The target is a DUF664 domain-containing protein from Glutamicibacter, possibly a single domain of it: MHTEIPDLLDALGDSRSLLREAYVDLDEQGFTHRPHPGGPSLQDPLRLAIELELGWCALITHGERAQDTQPSVATASSLTAALQQYALVAAATDALISSLTVFDRRLSVPPTPWTPPGSTWSLRRVIAHLITQTAFQAGQAQTLRAGLAAAASGS

The starting binder is a nanobody (VHH): QVQLVESGGGSVQAGGSLRLSCAASGNTSDVLVFGWFRQGPGKEREGVASILSRNGYTYYTDSVKGRFTISQDNAKNTIYLQMNSLKPEDTAMYFCAGLSLSGIDGRGIYGKIYWGRGTQVTVSS

Backbone model:
């Protein structure tokens, strides 16, 4: 067992906490509000974080079956339901990663603009990717949340 | 296509024990994780414990560690929550939940979340 895996999972947990902070004391109107036509609401960063972890759970569990597919979940009916979805998906991710006994295992990954077809990642690279992408969504969510506060003050 | 039915709730004095059961039926082979959630009076629903279906690995929220144990019986498709050393603050409606990775909706793997109806646990002082 590689000693860095617990530290990386802790860092992933930190990034999830940063995301969740954007939703503290948020009501349903704030959750669904779109300040700009065609732009995001606070629903979007949370949904994307859920789908990120769901996709990697699928890839780890089913291997190459996850390539060329977009993971999704049913749209949550409320902020509370979305947070419950996130808690369950996060628990699944942590349990799945923690249960692996071969930590240098290479996983075939979907191609991206900087990841050519046929690329593989180590488990540590997958966890690092989860950290960076979750932190990105946390930043987007906190910016959207700050915009709600600014709009309320300026009226 | 997965149905979850909880049982085993009831009233008990503080310090007592209860075991909740969650009978799973339908296409349960695609379920990745089962979890127990609870919702107390005037509170939001919170996660309590979860178990990874394929290998039995478990997670617990801090408030129940050492007191609650989640387990599964694959032969019966049943998930259990053994609750020991119960406290009045454990009073809640308890829900079984499952996350499956199944089906392609158009061109992708689709996550589905299933909830049971809940079973009431009441802990009196």
């Amino acid at each position: 067992m590689h000693t860095e895996i617990p530290d990386l999972l802790d860092a992933l947990g930190d990034s999830r906490s940063l995301l969740r902070e954007a939703y503290v004391d948020l009501d349903e109107q704030g959750f669904t509000h779109r300040p700009h036509p065609g732009g995001p609401s606070l629903q979007d960063p949370l949904r994307l974080a859920i789908e990120l972890e769901l996709g990697w759970c699928a890839l780890i569990t089913h291997g190459e079956r996850a390539q060329d597919t977009q993971p999704s979940v049913a749209t949550a009916s409320s902020l509370t339901a979305a947070l419950q979805q996130y808690a369950l998906v996060a628990a699944a991710t942590d349990a799945l990663i923690s249960s692996l006994t071969v930590f240098d295992r290479r996983l075939s990954v979907p191609p991206t603009p900087w990841t050519p077809p046929g690329s593989t990642w180590s488990l540590r690279r997958v966890i690092a990717h989860l950290i960076t992408q979750t932190a990105f969504q946390a930043g987007q969510a906190q910016t959207l949340r700050a915009g709600l506060a600014a709009a309320a003050s300026g009226s | 296509q997965v149905q979850l039915v909880e049982s085993g709730g009831g009233s008990v004095q503080a310090g007592g024990s209860l075991r909740l059961s969650c009978a799973a039926s339908g296409n349960t082979s695609d379920v990745l994780v089962f979890g127990w959630f609870r919702q107390g009076p005037g509170k939001e629903r919170e996660g309590v414990a979860s178990i990874l279906s394929r290998n039995g690995y478990t997670y617990y929220t801090d408030s129940v560690k050492g007191r609650f144990t989640i387990s599964q019986d694959n032969a019966k498709n049943t998930i259990y929550l053994q609750m020991n050393s119960l406290k009045p603050e454990d009073t809640a409606m308890y829900f079984c939940a499952g996350l499956s990775l199944s089906g392609i909706d158009g061109r992708g793997i689709y996550g589905k979340i299933y909830w049971g109806r809940g079973t009431q646990v009441t802990v009196s002082s």

The site comprises helical surfaces, around target L54–A66 and Q84–S99, and a short strand, Q70–V73. The binder's CDR3 pairs with this strand and lies against the helices, while CDR1, CDR2 and several framework residues cover target Q84–S99. Numbering is sequential along each chain and follows no antibody scheme.

All structures and outcomes here are computed, so each verdict reflects a predicted interface and not a measured affinity. Each mutant is made from, and compared with, the working design, meaning the best sequence so far.

## Mutant 1: L32K+L52W

L32K+L52W is expected to reduce affinity. In CDR1, L32 only grazes target C57, T61 and A92, while L52 in CDR2 rests on target A95 and L96. The mutant cannot be placed reliably. Charge or bulk may suit these largely nonpolar surfaces poorly, but the two effects cannot be separated.

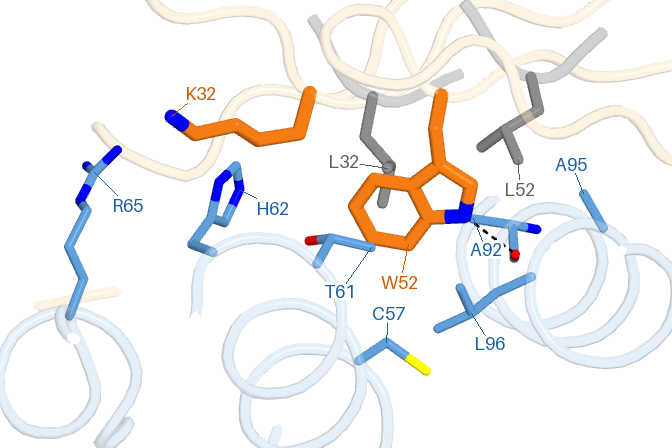
L32K+L52W near target C57, T61, A92, A95 and L96, with old side chains gray, new ones orange and target residues blue. The close-ups each come from a single predicted structure, whose polar contacts are dashed; a bond that most other predictions lack is treated as absent in the text.

## Mutant 2: L99F

The CDR3 mutation L99F is expected to reduce affinity. L99 fits against target L54, L88 and V89. Phenylalanine is also hydrophobic, yet yields no dependable model of the complex, suggesting that its rigid ring fits this space poorly.

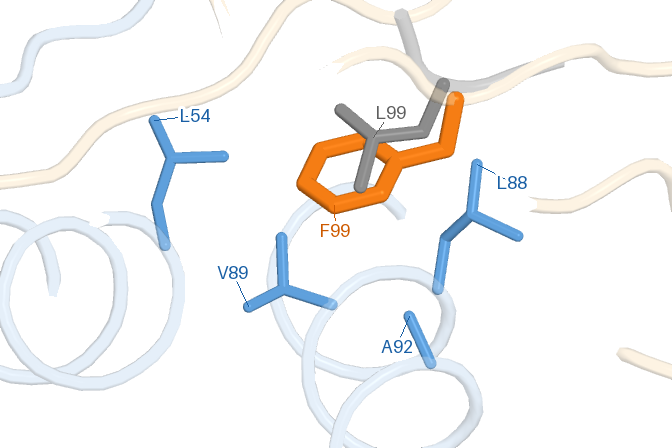
L99F overlaid on the earlier pose, beside target L54, L88, V89 and A92.

## Mutant 3: S50E+G108D

For S50E+G108D, a reduction in affinity is expected. S50 in CDR2 lightly contacts target A91, and G108 in CDR3 skirts target T69 and Q70. The mutant's binding mode is uncertain, leaving a partly buried carboxylate or lost glycine flexibility as possible causes.

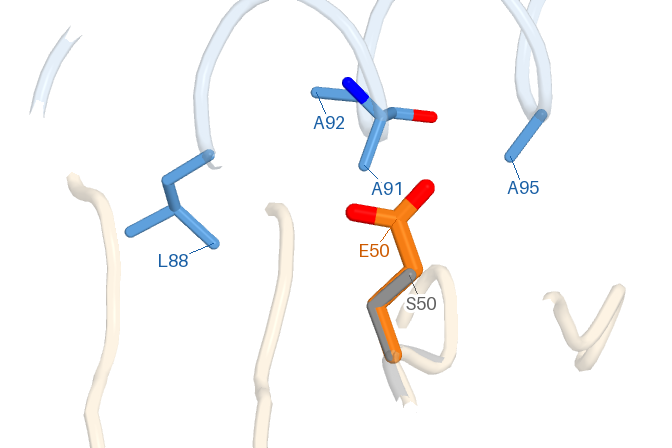
S50E overlaid on the earlier pose, near target L88, A91, A92 and A95.

## Mutant 4: I109P+Y110F

I109P+Y110F, in CDR3, is expected to reduce affinity. I109 contacts target A58 and A66 and pairs with the S72 backbone. Binder Y110 lies along target S72–A74 and hydrogen-bonds to the A74 backbone. No reliable complex emerges, perhaps because proline lacks an amide hydrogen and phenylalanine a hydroxyl.

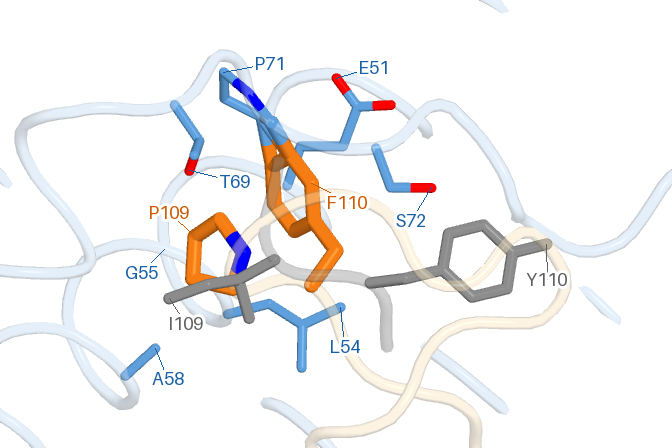
I109P+Y110F with target L54, A58, T69, P71 and S72.

## Mutant 5: L32V+S50D

Reduced affinity is expected of L32V+S50D. Both original residues make marginal contacts, L32 with target C57, T61 and A92, and S50 with target A91. The new contacts are unresolved. A second unfavorable result with an acid at position 50 suggests that charge is unwelcome there, although neither mutant isolates it.

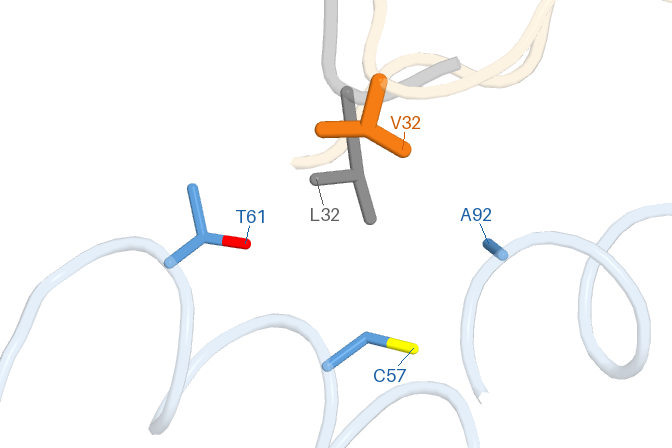
L32V beside target C57, T61 and A92.

## Mutant 6: I109S+G111Q

I109S+G111Q is expected to reduce affinity. Both CDR3 residues originally form backbone hydrogen bonds with target S72, whereas the mutant has no trustworthy placement. Serine may give up nonpolar contact with target A58 and A66, and glutamine may crowd the paired backbones.

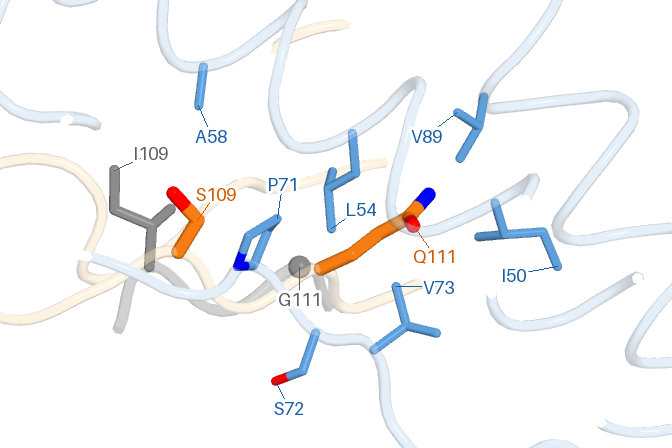
I109S+G111Q overlaid on the earlier pose, with target L54, A58 and P71–V73.

## Mutant 7: L32M+G111V

With L32M+G111V, affinity is expected to fall. Methionine lengthens a side chain that only brushes the target, and valine replaces the glycine paired with target S72. The complex is too uncertain to interpret, though a branched side chain could hinder that pairing.

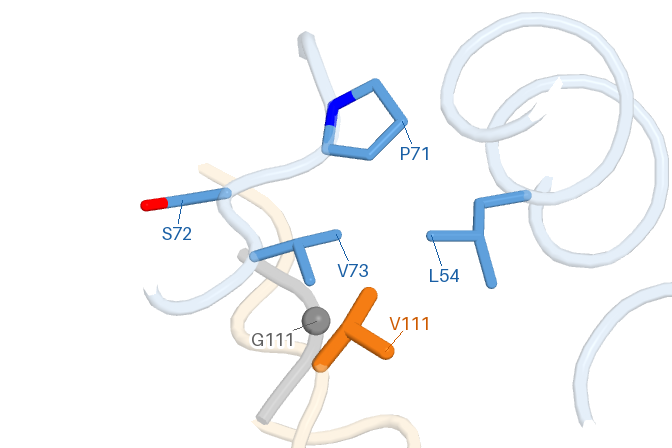
G111V near target L54 and P71–V73.

## Mutant 8: R107S+K112E

R107S+K112E, in CDR3, is expected to enhance affinity greatly and becomes the working design. R107 only skims target D68–Q70, and neither S107 nor either residue at position 112 makes a persistent contact.

The gains lie elsewhere: binder D105 forms a salt bridge with target R65, I104 meets target H62, and Y59 reaches target S98, although L101 leaves target C57. The more negative loop may settle differently or approach the target's arginine more easily, but neither mutation can be credited alone.

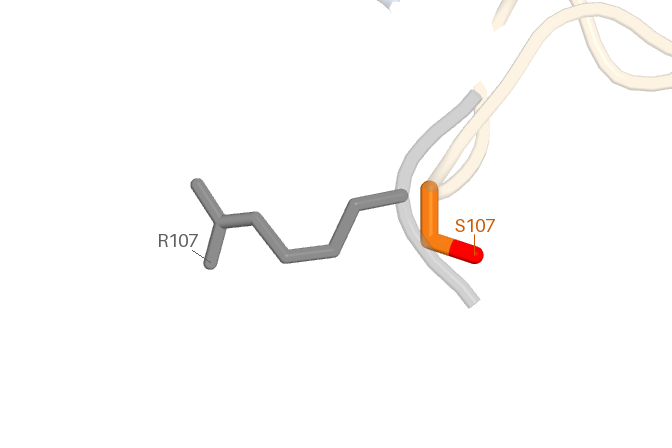
R107S, with no target residue close enough to be drawn.

## Mutant 9: L52Y+R54L

The CDR2 pair L52Y+R54L is expected to reduce affinity sharply. In the working design, L52 covers target A95 and L96, and R54 hydrogen-bonds to the backbone of target T61. The mutant finds no convincing pose. A leucine side chain cannot make that bond, and tyrosine, like tryptophan earlier, may be the wrong shape for position 52.

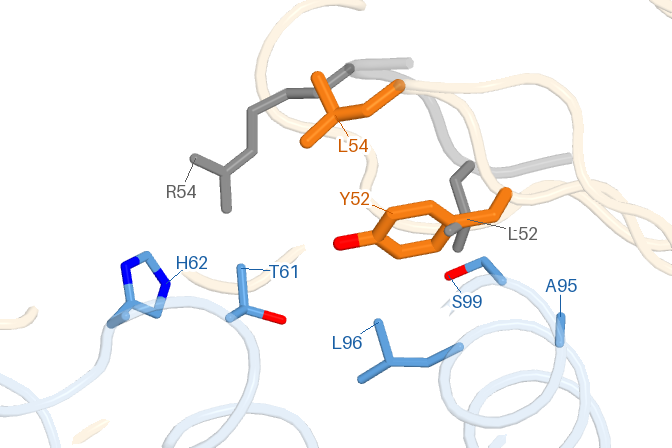
L52Y+R54L with target T61, H62, A95, L96 and S99.

## Mutant 10: I104A

I104A is expected to reduce affinity. This CDR3 isoleucine leans on target H62 and R65, whereas alanine makes no lasting contact. Also lost are the D105 salt bridge, the backbone bond from I109 to target Q70 and the contact of Y59 with target S98, though L101 regains target C57. The larger side chain therefore seems to brace the surrounding loop.

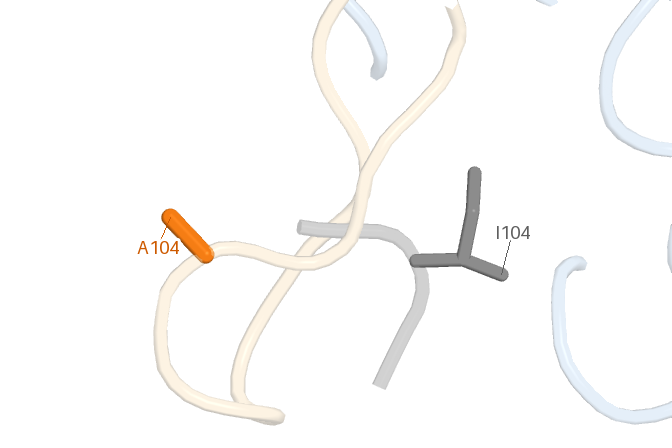
I104A, with the old binder overlaid on the new pose and no target residue near enough to draw.

## Mutant 11: G106S+G108R

Enhanced affinity is expected of G106S+G108R, and both CDR3 mutations are carried forward. Position 106 remains in slight contact with target T69. R108 hydrogen-bonds to target S72, where glycine only grazed T69 and Q70. Binder S107 gains a backbone pairing with target Q70, while one hydrogen bond from the I109 backbone to target S72 is lost. The new bonds, and perhaps a stiffer loop, plausibly explain the gain.

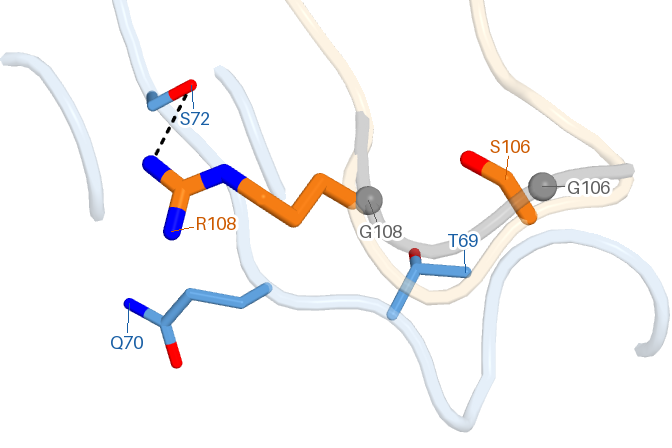
G106S+G108R beside target T69, Q70 and S72.

## Mutant 12: Y59S

Y59S, in CDR2, is expected to reduce affinity. Tyrosine spans target D94, A95 and S98, but serine scarcely reaches A95. New contacts of Y57 with target A95 and of L99 with target V89 apparently fail to replace the ring's broad surface.

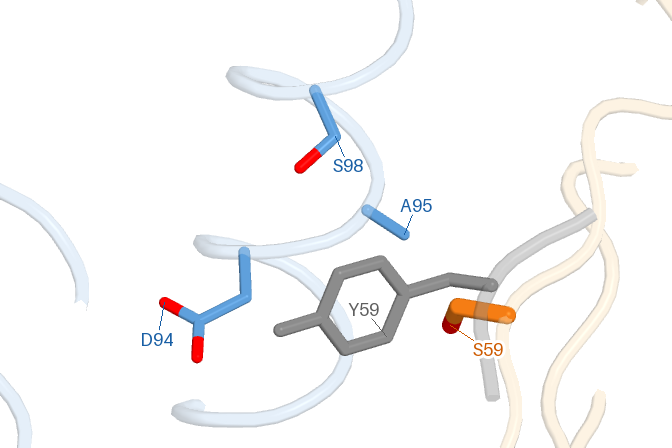
Y59S against target D94, A95 and S98.

## Mutant 13: L32H+D105Y

L32H+D105Y is expected to reduce affinity greatly. By now L32 sits against target T61 and L96, and D105 pairs with target R65. Histidine adds polarity to the first contact and tyrosine removes the charge needed for the second. Either could explain why the mutant cannot be positioned with confidence.

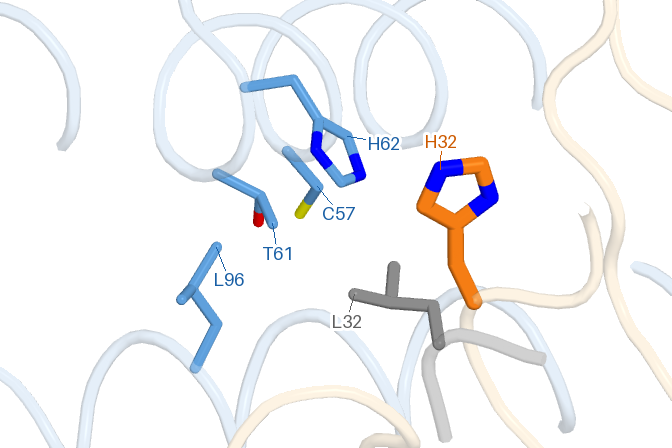
L32H among target C57, T61, H62 and L96.

## Mutant 14: G111S+I113L

A large reduction in affinity is expected from G111S+I113L. In place of glycine's backbone bond to target S72, S111 presses against target L54. At CDR3 position 113, leucine keeps target Q85 and L88 but exchanges V73 for Q84.

Binder S107 loses its pairing with target Q70, and contacts with target T61 and S98 give way to others with V89 and C57. This suggests a displaced loop, consistent with the poor showing of every G111 replacement, though none is tested alone.

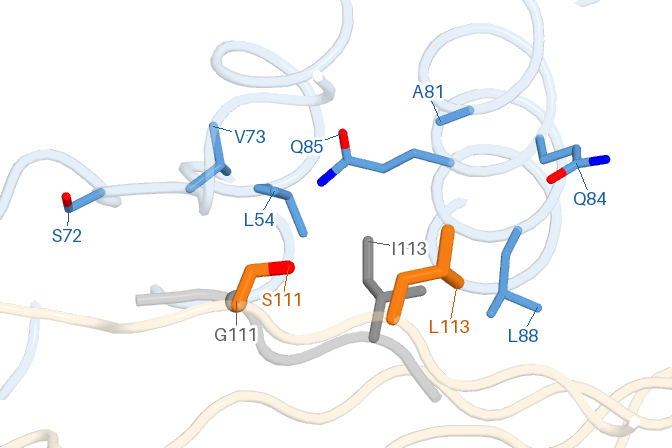
G111S+I113L with target L54, S72, V73, Q84, Q85 and L88.

## Mutant 15: Y59S+D105N

Y59S+D105N is expected to reduce affinity severely. S59 again gives up target D94 and S98, and neutral N105 merely brushes target R65, although Y110 gains contact with target S72. Because Y59S alone costs less in the same working design, the further loss points to the missing salt bridge.

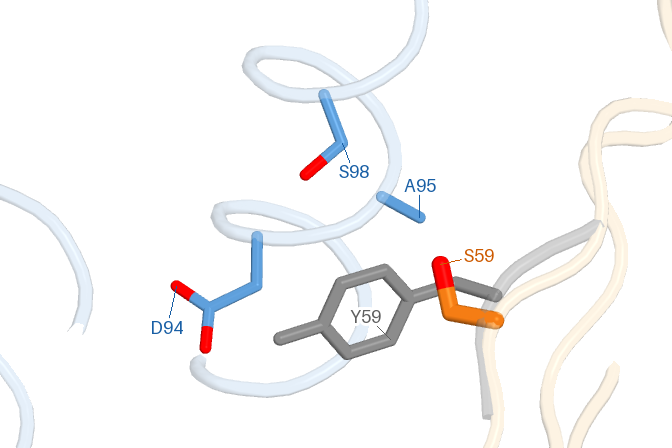
Y59S beside target D94, A95 and S98.

## Mutant 16: L52I+L101T

For L52I+L101T, affinity is expected to be much reduced. I52 retains target L96 but not A95, and binder L32 loses target L96. In CDR3, T101 hydrogen-bonds to target H62 instead of covering L54 and A58. One polar bond seems a poor exchange for these hydrophobic contacts.

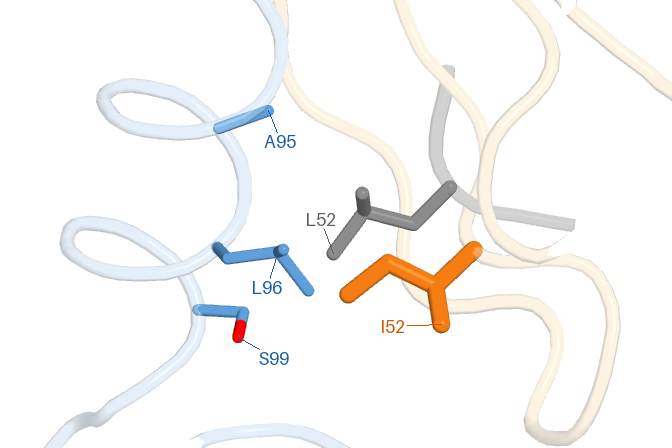
L52I near target A95, L96 and S99.

## Mutant 17: A97G

A97G, at the base of CDR3, is expected to enhance affinity and joins the working design. Alanine rests on target L88, whereas glycine hardly reaches it, and binder L99 also loses that contact. These losses do not explain the improvement, though removing the methyl group might relieve crowding.

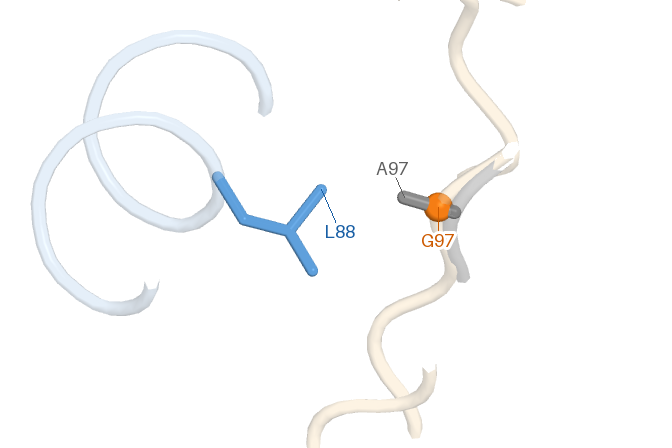
A97G beside target L88.

## Mutant 18: Y110I

Y110I is expected to leave affinity essentially unchanged and is not retained. Tyrosine contacts target V73 and A74 and hydrogen-bonds to the A74 backbone, while isoleucine only skims target S72. The tyrosine's interactions may thus matter less than their appearance suggests.

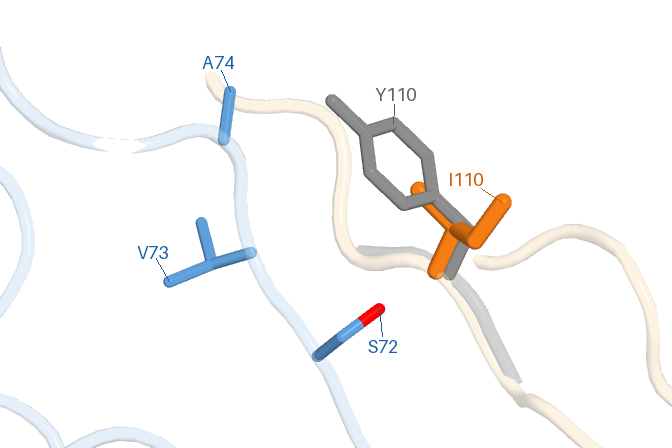
Y110I alongside target S72, V73 and A74.

## The resulting design

The best design carries A97G+G106S+R107S+G108R+K112E and is expected to have much higher affinity than the starting nanobody: QVQLVESGGGSVQAGGSLRLSCAASGNTSDVLVFGWFRQGPGKEREGVASILSRNGYTYYTDSVKGRFTISQDNAKNTIYLQMNSLKPEDTAMYFCGGLSLSGIDSSRIYGEIYWGRGTQVTVSS

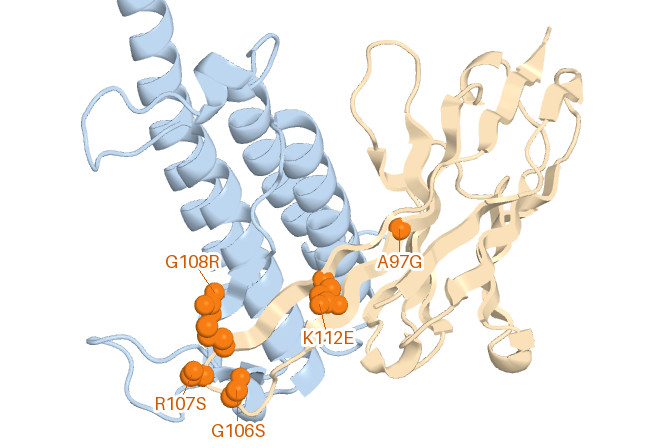
The final complex, with the target pale blue, the binder pale orange and side chains that differ from the start as orange spheres.

The predictions favor a binder that covers the target's helices with closely fitted nonpolar side chains. Leucines at positions 32 and 52 meet target L96, and those at 99 and 101 meet target L54. Binder F37, I113 and W115 surround target L88, with glycine preferred to alanine at position 97. Tyrosine at 59, a substantial hydrophobic residue at 104, and an acid at 105 facing target R65 have particularly direct support.

Along the target strand, the models favor backbone pairing through binder S107, I109 and G111, while position 110 tolerates isoleucine as well as tyrosine. R107S+K112E and G106S+G108R are each favored as pairs, the first apparently acting through contacts made by other residues.

The predictions disfavor phenylalanine at 99, small side chains at 59 or 104, and loss of the charge at 105. Less certainly, since the evidence comes from double mutants, they also argue against acids at 50 and against replacing binder L32, L52, L101, I109 or G111.